Shaping a nanobody against a putative pterin-4-alpha-carbinolamine dehydratase

The starting design is a nanobody that sits against a mostly helical face of its target, a putative pterin-4-alpha-carbinolamine dehydratase from Flavobacteriaceae. Every structure and change in binding described here is computed, not measured.

Target: MEKLTPSSIQERIQKLPGWTYNGNAIETQLKFKDFKEAFSVMTRIAFECEALNHHPDWKNVYNQLHIALNTHDVQGITDKDFALAHKIQDILSD

Starting nanobody: QWQLVESGGGLVQAGGSLRLSCTASGFPSRPYVYAWYRQTAGNEREWVAFIYDSGSTYYAKSVKGRFTISRDNAKNTVYLQMNSLKPEDTAVYYCATLTFYGGGFDFEVYWGQGTPVTVSS

Predicted complex (target, then binder):
Amino acid sequence: MEKLTPSSIQERIQKLPGWTYNGNAIETQLKFKDFKEAFSVMTRIAFECEALNHHPDWKNVYNQLHIALNTHDVQGITDKDFALAHKIQDILSD
Amino acid sequence: QWQLVESGGGLVQAGGSLRLSCTASGFPSRPYVYAWYRQTAGNEREWVAFIYDSGSTYYAKSVKGRFTISRDNAKNTVYLQMNSLKPEDTAVYYCATLTFYGGGFDFEVYWGQGTPVTVSS
């Protein structure tokens, strides 16, 4: 599993509306109708995390969910981070 | 050691009904979330339904109105009542649980072995 270059990250992040690269992680801030909707989405994300063997750094406050993805083993961003971000977008469009 | 054991699968005619069961045992605490997923050959597992410890339920669009998830905490069992079955509901149905730990910041997912359901036209 290989650490992505900053230029590769910038190119790939263009395909993820609402996601930004902050130099350490790719991240997004999500807002839902209520806490129940936020938590149901978090539950679906958790099952995808297990399937990919990759876990976010996330924070839920009420109806808001902040998600940050990086790969600690390589201290950078990898294909797993983008794979999970795309799964999250699939869940959100459902 | 923990176990998730599904039962109730089988062959049923389109328009018919089946009730699936999944019994959890050997977990250190009652699972917070029970889930049903299903899988057809060559495809990824597809989410069907969740039920939380609170009793709140959520369904995939494809099954909403036809399937009902429920739980009996005294028996550590979750159920999936499947009505108005269609051939596209044919799949292996998996029971799963989600457990939070580490103060709620970490989670683990556990899967059963699955129970096959075939809906004939």
């Amino acid at each position: 599993m290989e650490k992505l270059t900053p230029s590769s990250i910038q190119e790939r992040i263009q395909k993820l509306p609402g996601w930004t690269y902050n130099g350490n992680a790719i991240e997004t801030q999500l807002k839902f109708k209520d806490f129940k909707e936020a938590f149901s989405v978090m539950t679906r994300i958790a099952f995808e995390c297990e399937a990919l063997n990759h876990h976010p750094d996330w924070k839920n406050v009420y109806n808001q969910l902040h998600i940050a993805l990086n790969t600690h083993d390589v201290q950078g961003i990898t294909d797993k981070d983008f794979a999970l971000a795309h799964k999250i977008q699939d869940i959100l469009s459902d | 050691q923990w176990q998730l054991v599904e039962s109730g699968g089988g062959l049923v005619q389109a328009g018919g009904s089946l009730r699936l069961s999944c019994t959890a045992s050997g977990f250190p605490s009652r699972p917070y979330v029970y889930a049903w997923y299903r899988q057809t050959a060559g495809n990824e597992r597809e989410w069907v339904a969740f039920i939380y410890d609170s009793g709140s339920t959520y369904y995939a669009k494809s099954v909403k109105g036809r399937f009902t998830i429920s739980r009996d905490n005294a028996k550590n069992t979750v159920y999936l009542q499947m009505n108005s079955l269609k051939p596209e509901d044919t799949a292996v149905y998996y029971c799963a649980t989600l457990t939070f730990y580490g103060g709620g910041f970490d989670f683990e997912v556990y899967w059963g072995q699955g129970t096959p359901v075939t809906v004939s036209s």

Numbering runs sequentially along each chain, not by an antibody scheme. The binder's Ala35, Tyr37, Phe50, Leu98 and Val109 gather around target Phe47. Its Tyr32, Tyr52 and Phe100 meet target Phe39, and its Glu44 forms a salt bridge with target Lys87. Each design adds swaps to the best so far, called the template.

What does S56K/T57I/F107Y do? It is predicted to diminish binding, so the start remains the template. Binder Ser56 and Thr57 have no lasting contacts, while Phe107, in CDR3, rests on target Ala46, Cys49, His55 and Trp58. The variant cannot be placed reliably, leaving the loss unexplained.

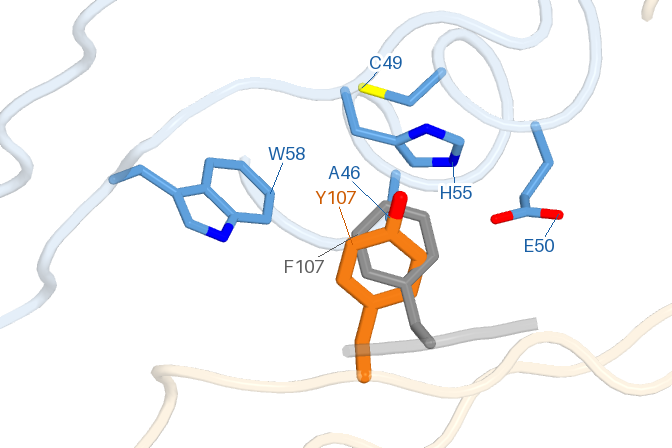
F107Y near target Ala46, His55 and Trp58, with the old side chain gray, the new one orange and target residues blue. Dashes in these pictures mark polar contacts in a single prediction; the discussion ignores those that don't recur across predictions.

How does Y58H/F100W/F105L/F107Y fare? The calculation favors it, and it becomes the template. Where binder Phe100 meets only target Phe39, the larger Trp100 also covers Met42, Thr43, Ala46 and Trp58, and hydrogen-bonds to Thr43. Binder position 58 leaves target Ser40 for hydrogen bonds to Arg44 and Asp94. Binder Tyr107 trades some packing for a hydrogen bond to target His55, Leu105 finds no stable partner, and the salt bridge disappears. Broader burial and new hydrogen bonds plausibly outweigh the losses, though no single swap can be credited.

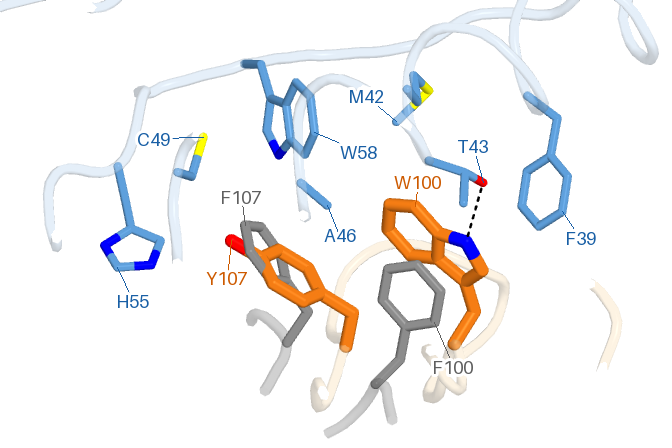
F107Y and F100W beside target Phe39, Met42, Thr43, His55 and Trp58.

What comes of P28T/F50W/Y52F? This set is predicted to boost binding and is carried forward. In CDR2, Trp50 keeps the old ring's contacts with target Arg44 and Phe47 and extends to Glu48 and Ile91. Binder Phe52, lacking the hydroxyl, gives up a hydrogen bond to the backbone of target Ser40 but lies along Ser40, Thr43 and Arg44. Binder position 28 stays off the interface. The indole's longer reach may contribute to the gain.

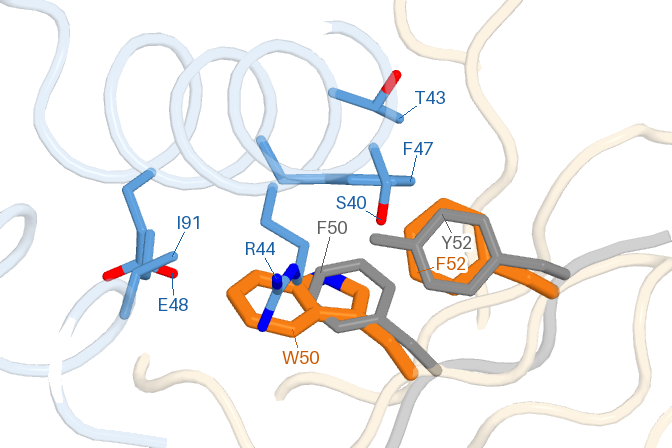
F50W and Y52F with target Ser40, Arg44, Phe47, Glu48 and Ile91.

What about A35G/F52M/L98F/Y107W? It is strongly disfavored by the calculation, and the template stands. Binder Ala35 and Leu98 normally touch target Phe47, and binder Tyr107 hydrogen-bonds to target His55. No dependable pose emerges; removing a methyl group while enlarging other interface side chains may spoil the fit.

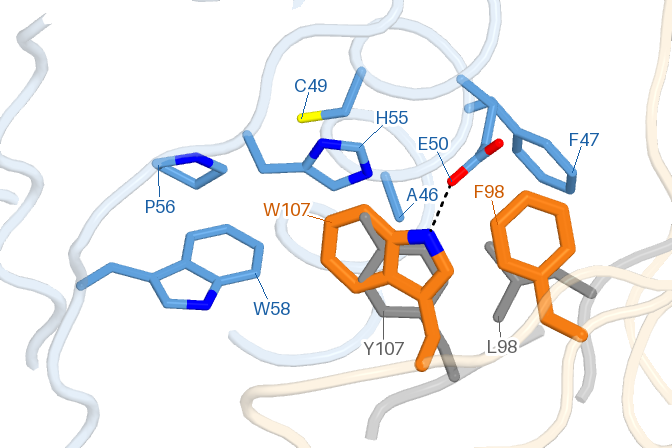
Y107W and L98F near target Ala46, Phe47 and His55.

How does Y32F/H58Y/W100M/V109Y compare? It is predicted to be very damaging, with no clear docking position. Methionine can supply neither binder Trp100's broad ring nor its ring NH, and tyrosine may crowd the spot where binder Val109 meets target Phe47 and Glu50.

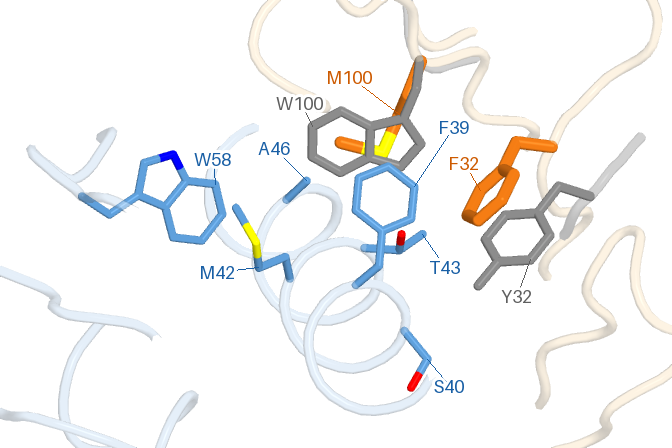
W100M and Y32F beside target Phe39, Met42 and Thr43.

What happens with Y32R/W50V/H58L? Predicted binding falls sharply, and the pose is uncertain. Valine is probably too short to span target Arg44, Phe47, Glu48 and Ile91 as binder Trp50 does. Leucine's side chain cannot hydrogen-bond to target Arg44 or Asp94, and arginine brings charge to a position facing target Phe39.

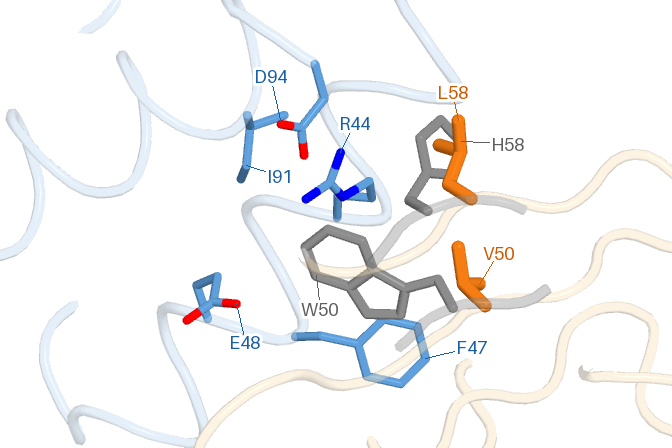
W50V and H58L with target Arg44, Phe47, Ile91 and Asp94.

Where does Y32L/F52N/A96G/T97S lead? The calculation heavily disfavors it. Binder Leu32 keeps target Phe39 but loses Thr43, and binder Asn52 merely grazes target Ser40. Binder Trp50 also slips off target Glu48 and Ile91, while positions 96 and 97 remain marginal. Thinner packing along the helix is a likely cause.

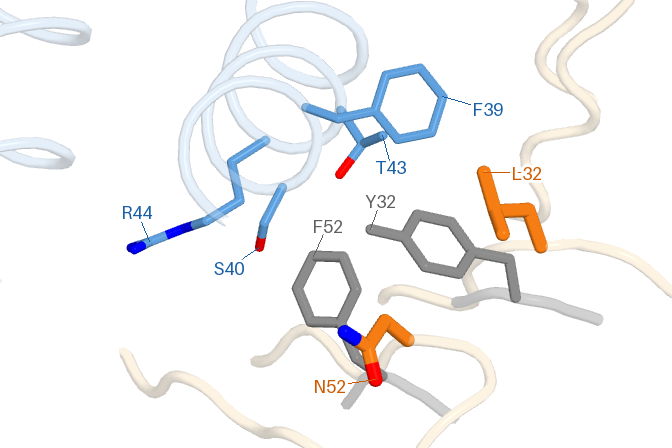
Y32L and F52N near target Phe39, Ser40, Thr43 and Arg44.

What is the effect of S56K/H58Y/G104D? It is predicted to be advantageous and becomes the template. The restored binder Tyr58 hydrogen-bonds to target Arg44, as histidine does, but rests against Asp94 instead of bonding to it. Binder Leu105 gains contact with target Trp58. Neither Lys56 nor Asp104 of the binder steadily engages the target, so the contacts do not clearly explain the gain.

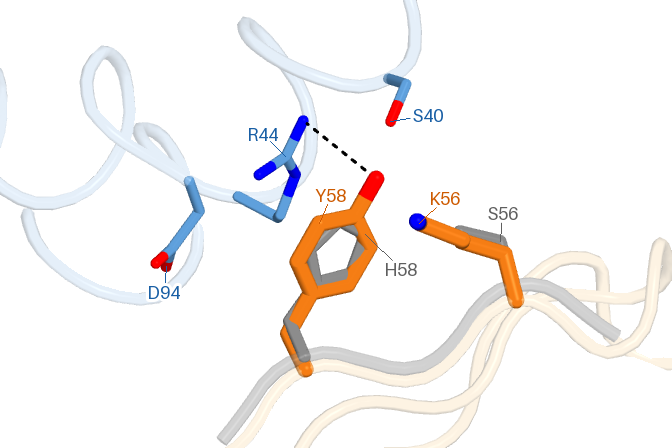
H58Y and S56K with target Ser40, Arg44 and Asp94.

How does F52R/L98F/W100F/L105Q turn out? It is predicted to diminish binding greatly, and the template is kept. Without a trustworthy pose, reasons are tentative. Arginine puts positive charge near target Arg44, phenylalanine shrinks the ring at binder position 100, and glutamine is polar where binder Leu105 covers target Met42, Trp58 and Lys59.

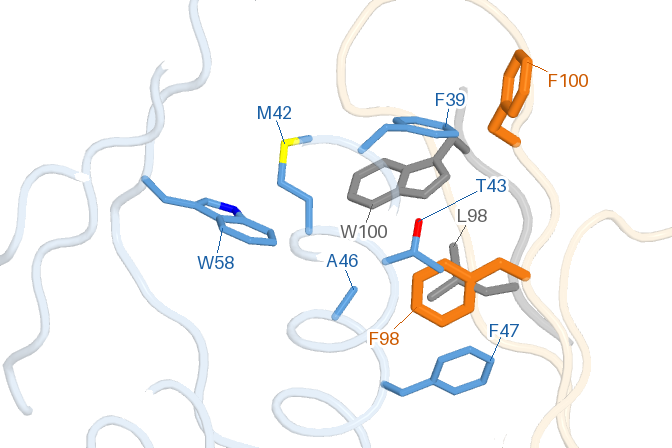
W100F and L98F, laid onto the template's pose, near target Phe39, Thr43 and Phe47.

What does L98A/D104L/Y107F change? Predicted binding drops steeply. Binder Ala98 still reaches target Phe47 but abandons Thr43 and Ala46. Binder Phe107 touches both of those yet loses the hydrogen bond to target His55, and position 104 stays unengaged. A new hydrogen bond from binder Tyr58 to target Ser40 apparently cannot compensate.

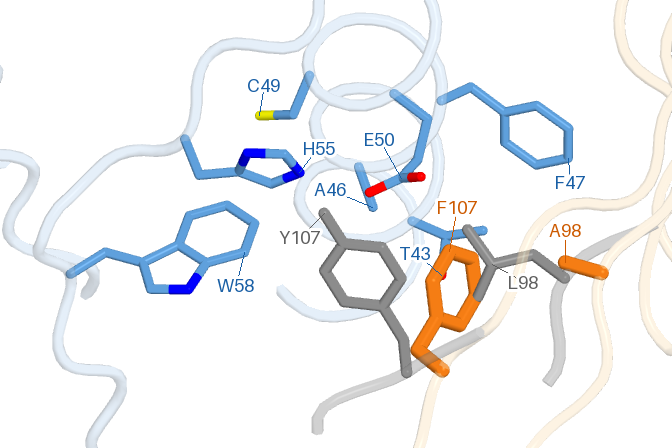
Y107F and L98A beside target Thr43, Ala46, Phe47 and His55.

And W50F/Y58H/D106G? The calculation strongly disfavors this design. Binder Phe50 holds target Arg44 and Phe47 but falls short of Glu48 and Ile91, and binder Leu98 loses target Thr43. Binder His58 regains its hydrogen bond to target Asp94. Reduced packing may be responsible, as may a CDR3 loosened by Gly106, which has no steady contact itself.

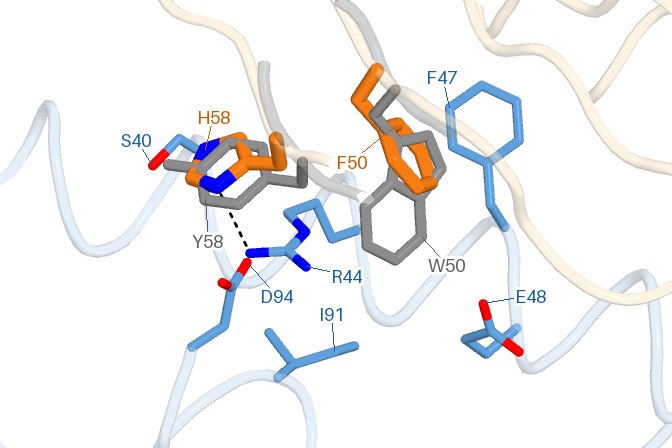
W50F and Y58H with target Arg44, Phe47, Glu48, Ile91 and Asp94.

What follows from A35P/F52S/Y58W/L105F? It is predicted to be highly damaging. Binder Ser52 lets go of the helix, and tryptophan at binder position 58 lies against target Arg44 without the hydrogen bond. Binder Phe105 keeps target Met42 but shifts from Trp58 and Lys59 to Phe39 and Asn60. Target Phe47 still meets binder Pro35 but loses Val33 and Trp50, suggesting a disturbed core.

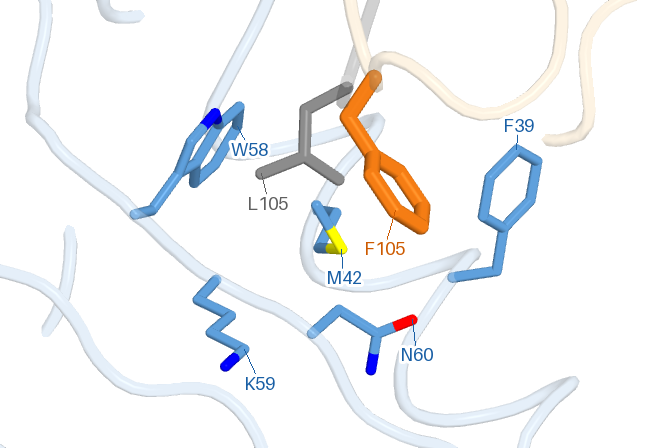
L105F among target Phe39, Met42, Trp58, Lys59 and Asn60.

How does W50M/T97W/L105T do? A large loss of binding is predicted, with no settled pose. Methionine and threonine offer less nonpolar surface than binder Trp50 and Leu105. Binder Thr97 only brushes target Phe47, and a tryptophan there may be hard to accommodate.

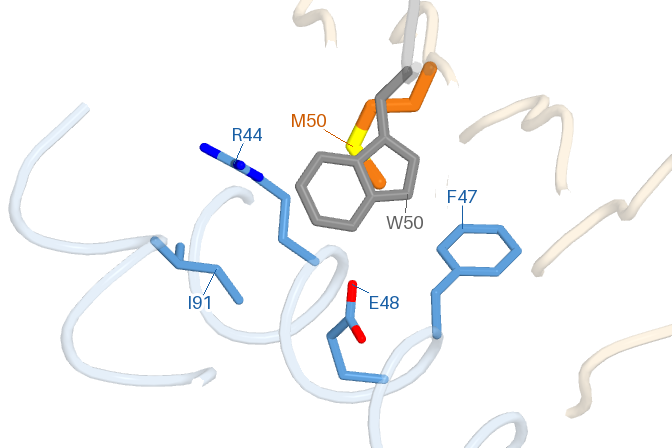
W50M beside target Arg44, Phe47, Glu48 and Ile91.

What results from A35I/W100S/L105I? It is heavily disfavored by the calculation, and its placement is unresolved. Serine probably leaves bare the hydrophobic patch that binder Trp100 covers, while isoleucine may be too bulky where binder Ala35 meets target Phe47.

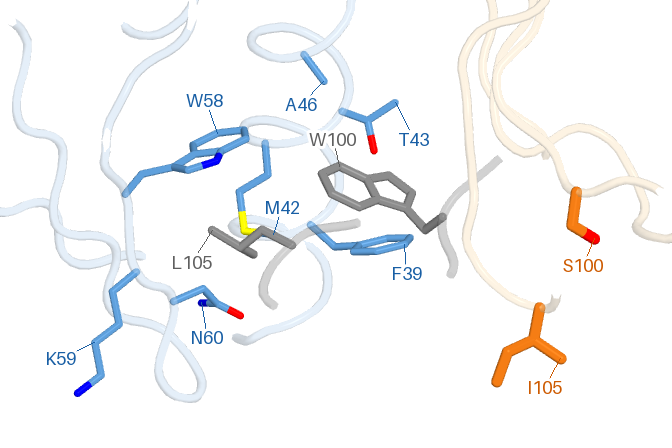
W100S and L105I, laid onto the template's pose, near target Phe39, Met42 and Trp58.

What about Y58T/L98F/Y107D? These swaps are predicted to diminish binding severely, and no reliable complex emerges. The binder tyrosines that hydrogen-bond to target Arg44 and His55 give way to polar side chains that are probably too short to reach. Every design with L98F fares badly, though that swap never appears alone.

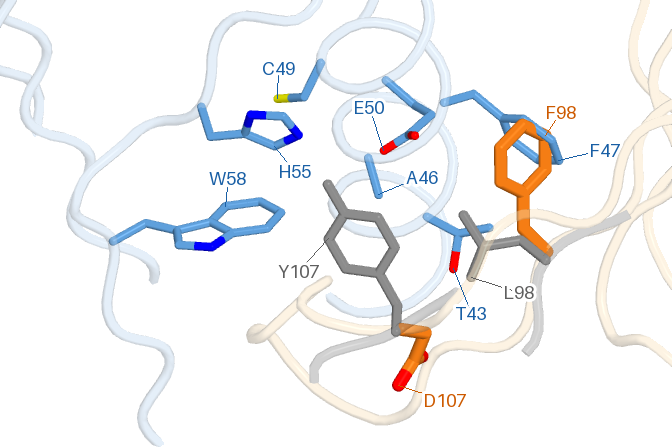
L98F and Y107D, laid onto the template's pose, near target Ala46, Phe47 and His55.

How does R30I/W50F/Y107F compare? It is predicted to be very damaging. Binder position 30 has no lasting contact either way. Binder Phe50 again misses target Glu48 and Ile91, while binder Phe107 touches target Ala46 and Glu50 but forms no hydrogen bond to His55. Even conservative aromatic swaps seem costly when they remove such contacts together.

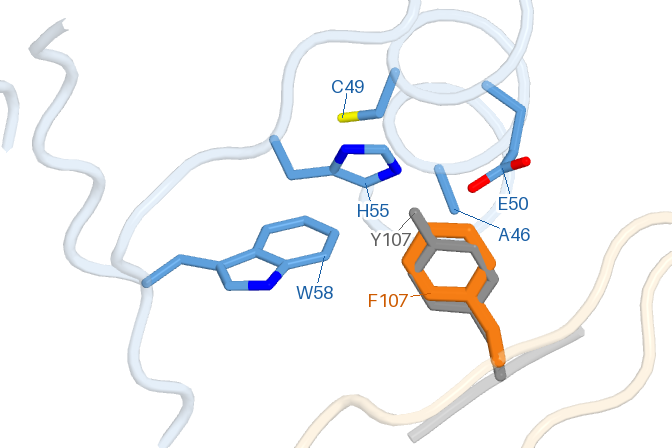
Y107F with target Ala46, Glu50 and His55.

What does F52Q/W100F/L105A do? Computed binding weakens greatly, and the pose is in doubt. Binder Trp100 and Leu105 share target Met42 and Trp58, so shrinking both may uncover that patch. Glutamine also removes the ring lying along target Ser40, Thr43 and Arg44.

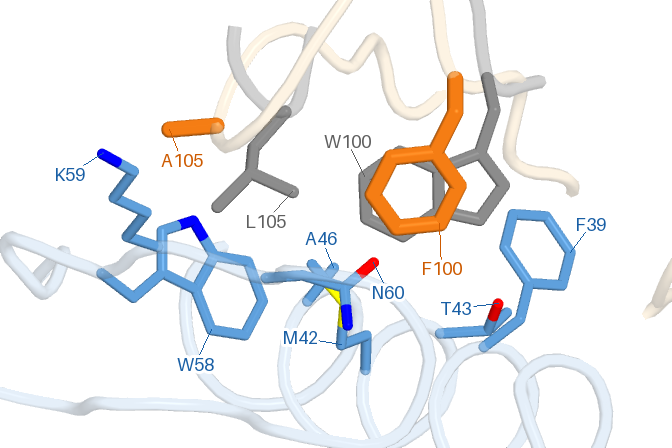
W100F and L105A beside target Met42, Trp58 and Lys59.

Where does Y32T/V33Y/L98H lead? The calculation strongly disfavors it and finds no convincing placement. Binder Tyr32, Val33 and Leu98 all touch target Thr43, and the last two also meet Phe47. Changing size and polarity in this cluster plausibly disrupts close packing.

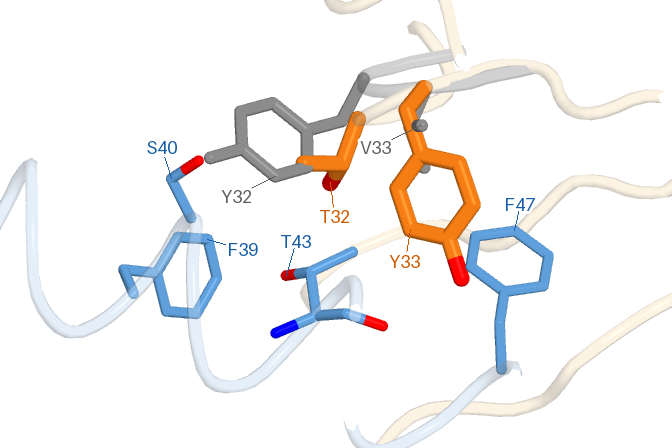
V33Y and Y32T, laid onto the template's pose, near target Phe39, Thr43 and Phe47.

What happens with W50L/F52Q/Y58Q/V109K? It is predicted to be severely damaging, with no well-defined pose. CDR2 loses the rings surrounding target Arg44. Binder Lys109 could in principle pair with target Glu50, but would also put charge beside Phe47.

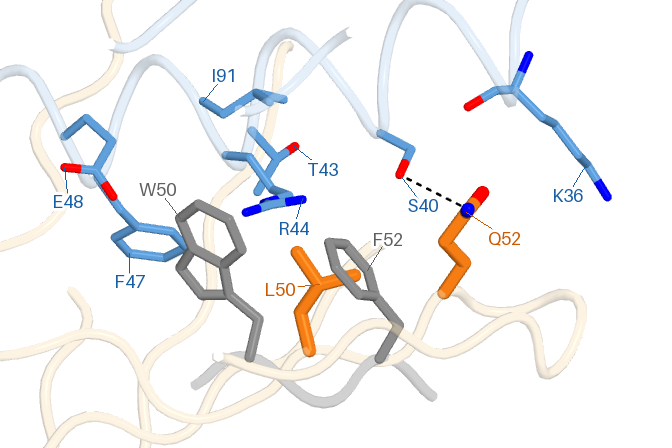
W50L and F52Q with target Ser40, Arg44, Phe47 and Ile91.

Which design comes out best? It is the template carrying P28T/F50W/Y52F/S56K/F100W/G104D/F105L/F107Y, with position 58 back to its original tyrosine. It is predicted to bind far better than the start, and its interface is modelled with confidence.

Final nanobody: QWQLVESGGGLVQAGGSLRLSCTASGFTSRPYVYAWYRQTAGNEREWVAWIFDSGKTYYAKSVKGRFTISRDNAKNTVYLQMNSLKPEDTAVYYCATLTWYGGDLDYEVYWGQGTPVTVSS

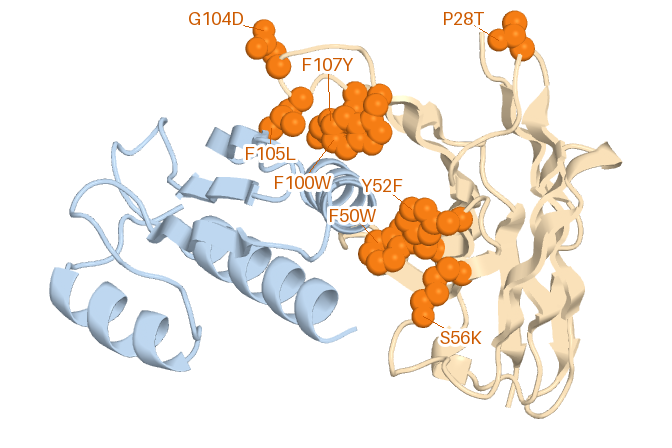
The whole final complex, with the target pale blue, the binder pale orange and side chains that differ from the start as orange spheres.

What does this target want from a binder? The predictions favor broad nonpolar coverage of the target helix from Phe39 to Phe47, supported by hydrogen bonds. On the binder, that means tryptophan at 100 to span target Phe39, Met42, Thr43 and Trp58, and tryptophan at 50 to reach from target Arg44 and Phe47 to Glu48 and Ile91. They also favor binder Phe52 and Tyr58 against target Arg44, Tyr107 bonded to target His55, and Leu105 over target Met42 and Trp58. Compact aliphatic side chains at binder positions 33, 35, 98 and 109 surround target Phe47, with binder Tyr32 and Tyr37 adding aromatic cover along the helix.

The calculation disfavors designs that shrink either tryptophan, replace the ring at 52, or bring bulk or charge into the cluster around target Phe47. Because the swaps always come in groups, these preferences are inferred from combinations, and the evidence is weakest for binder Thr28, Lys56 and Asp104, which make no lasting contact with the target.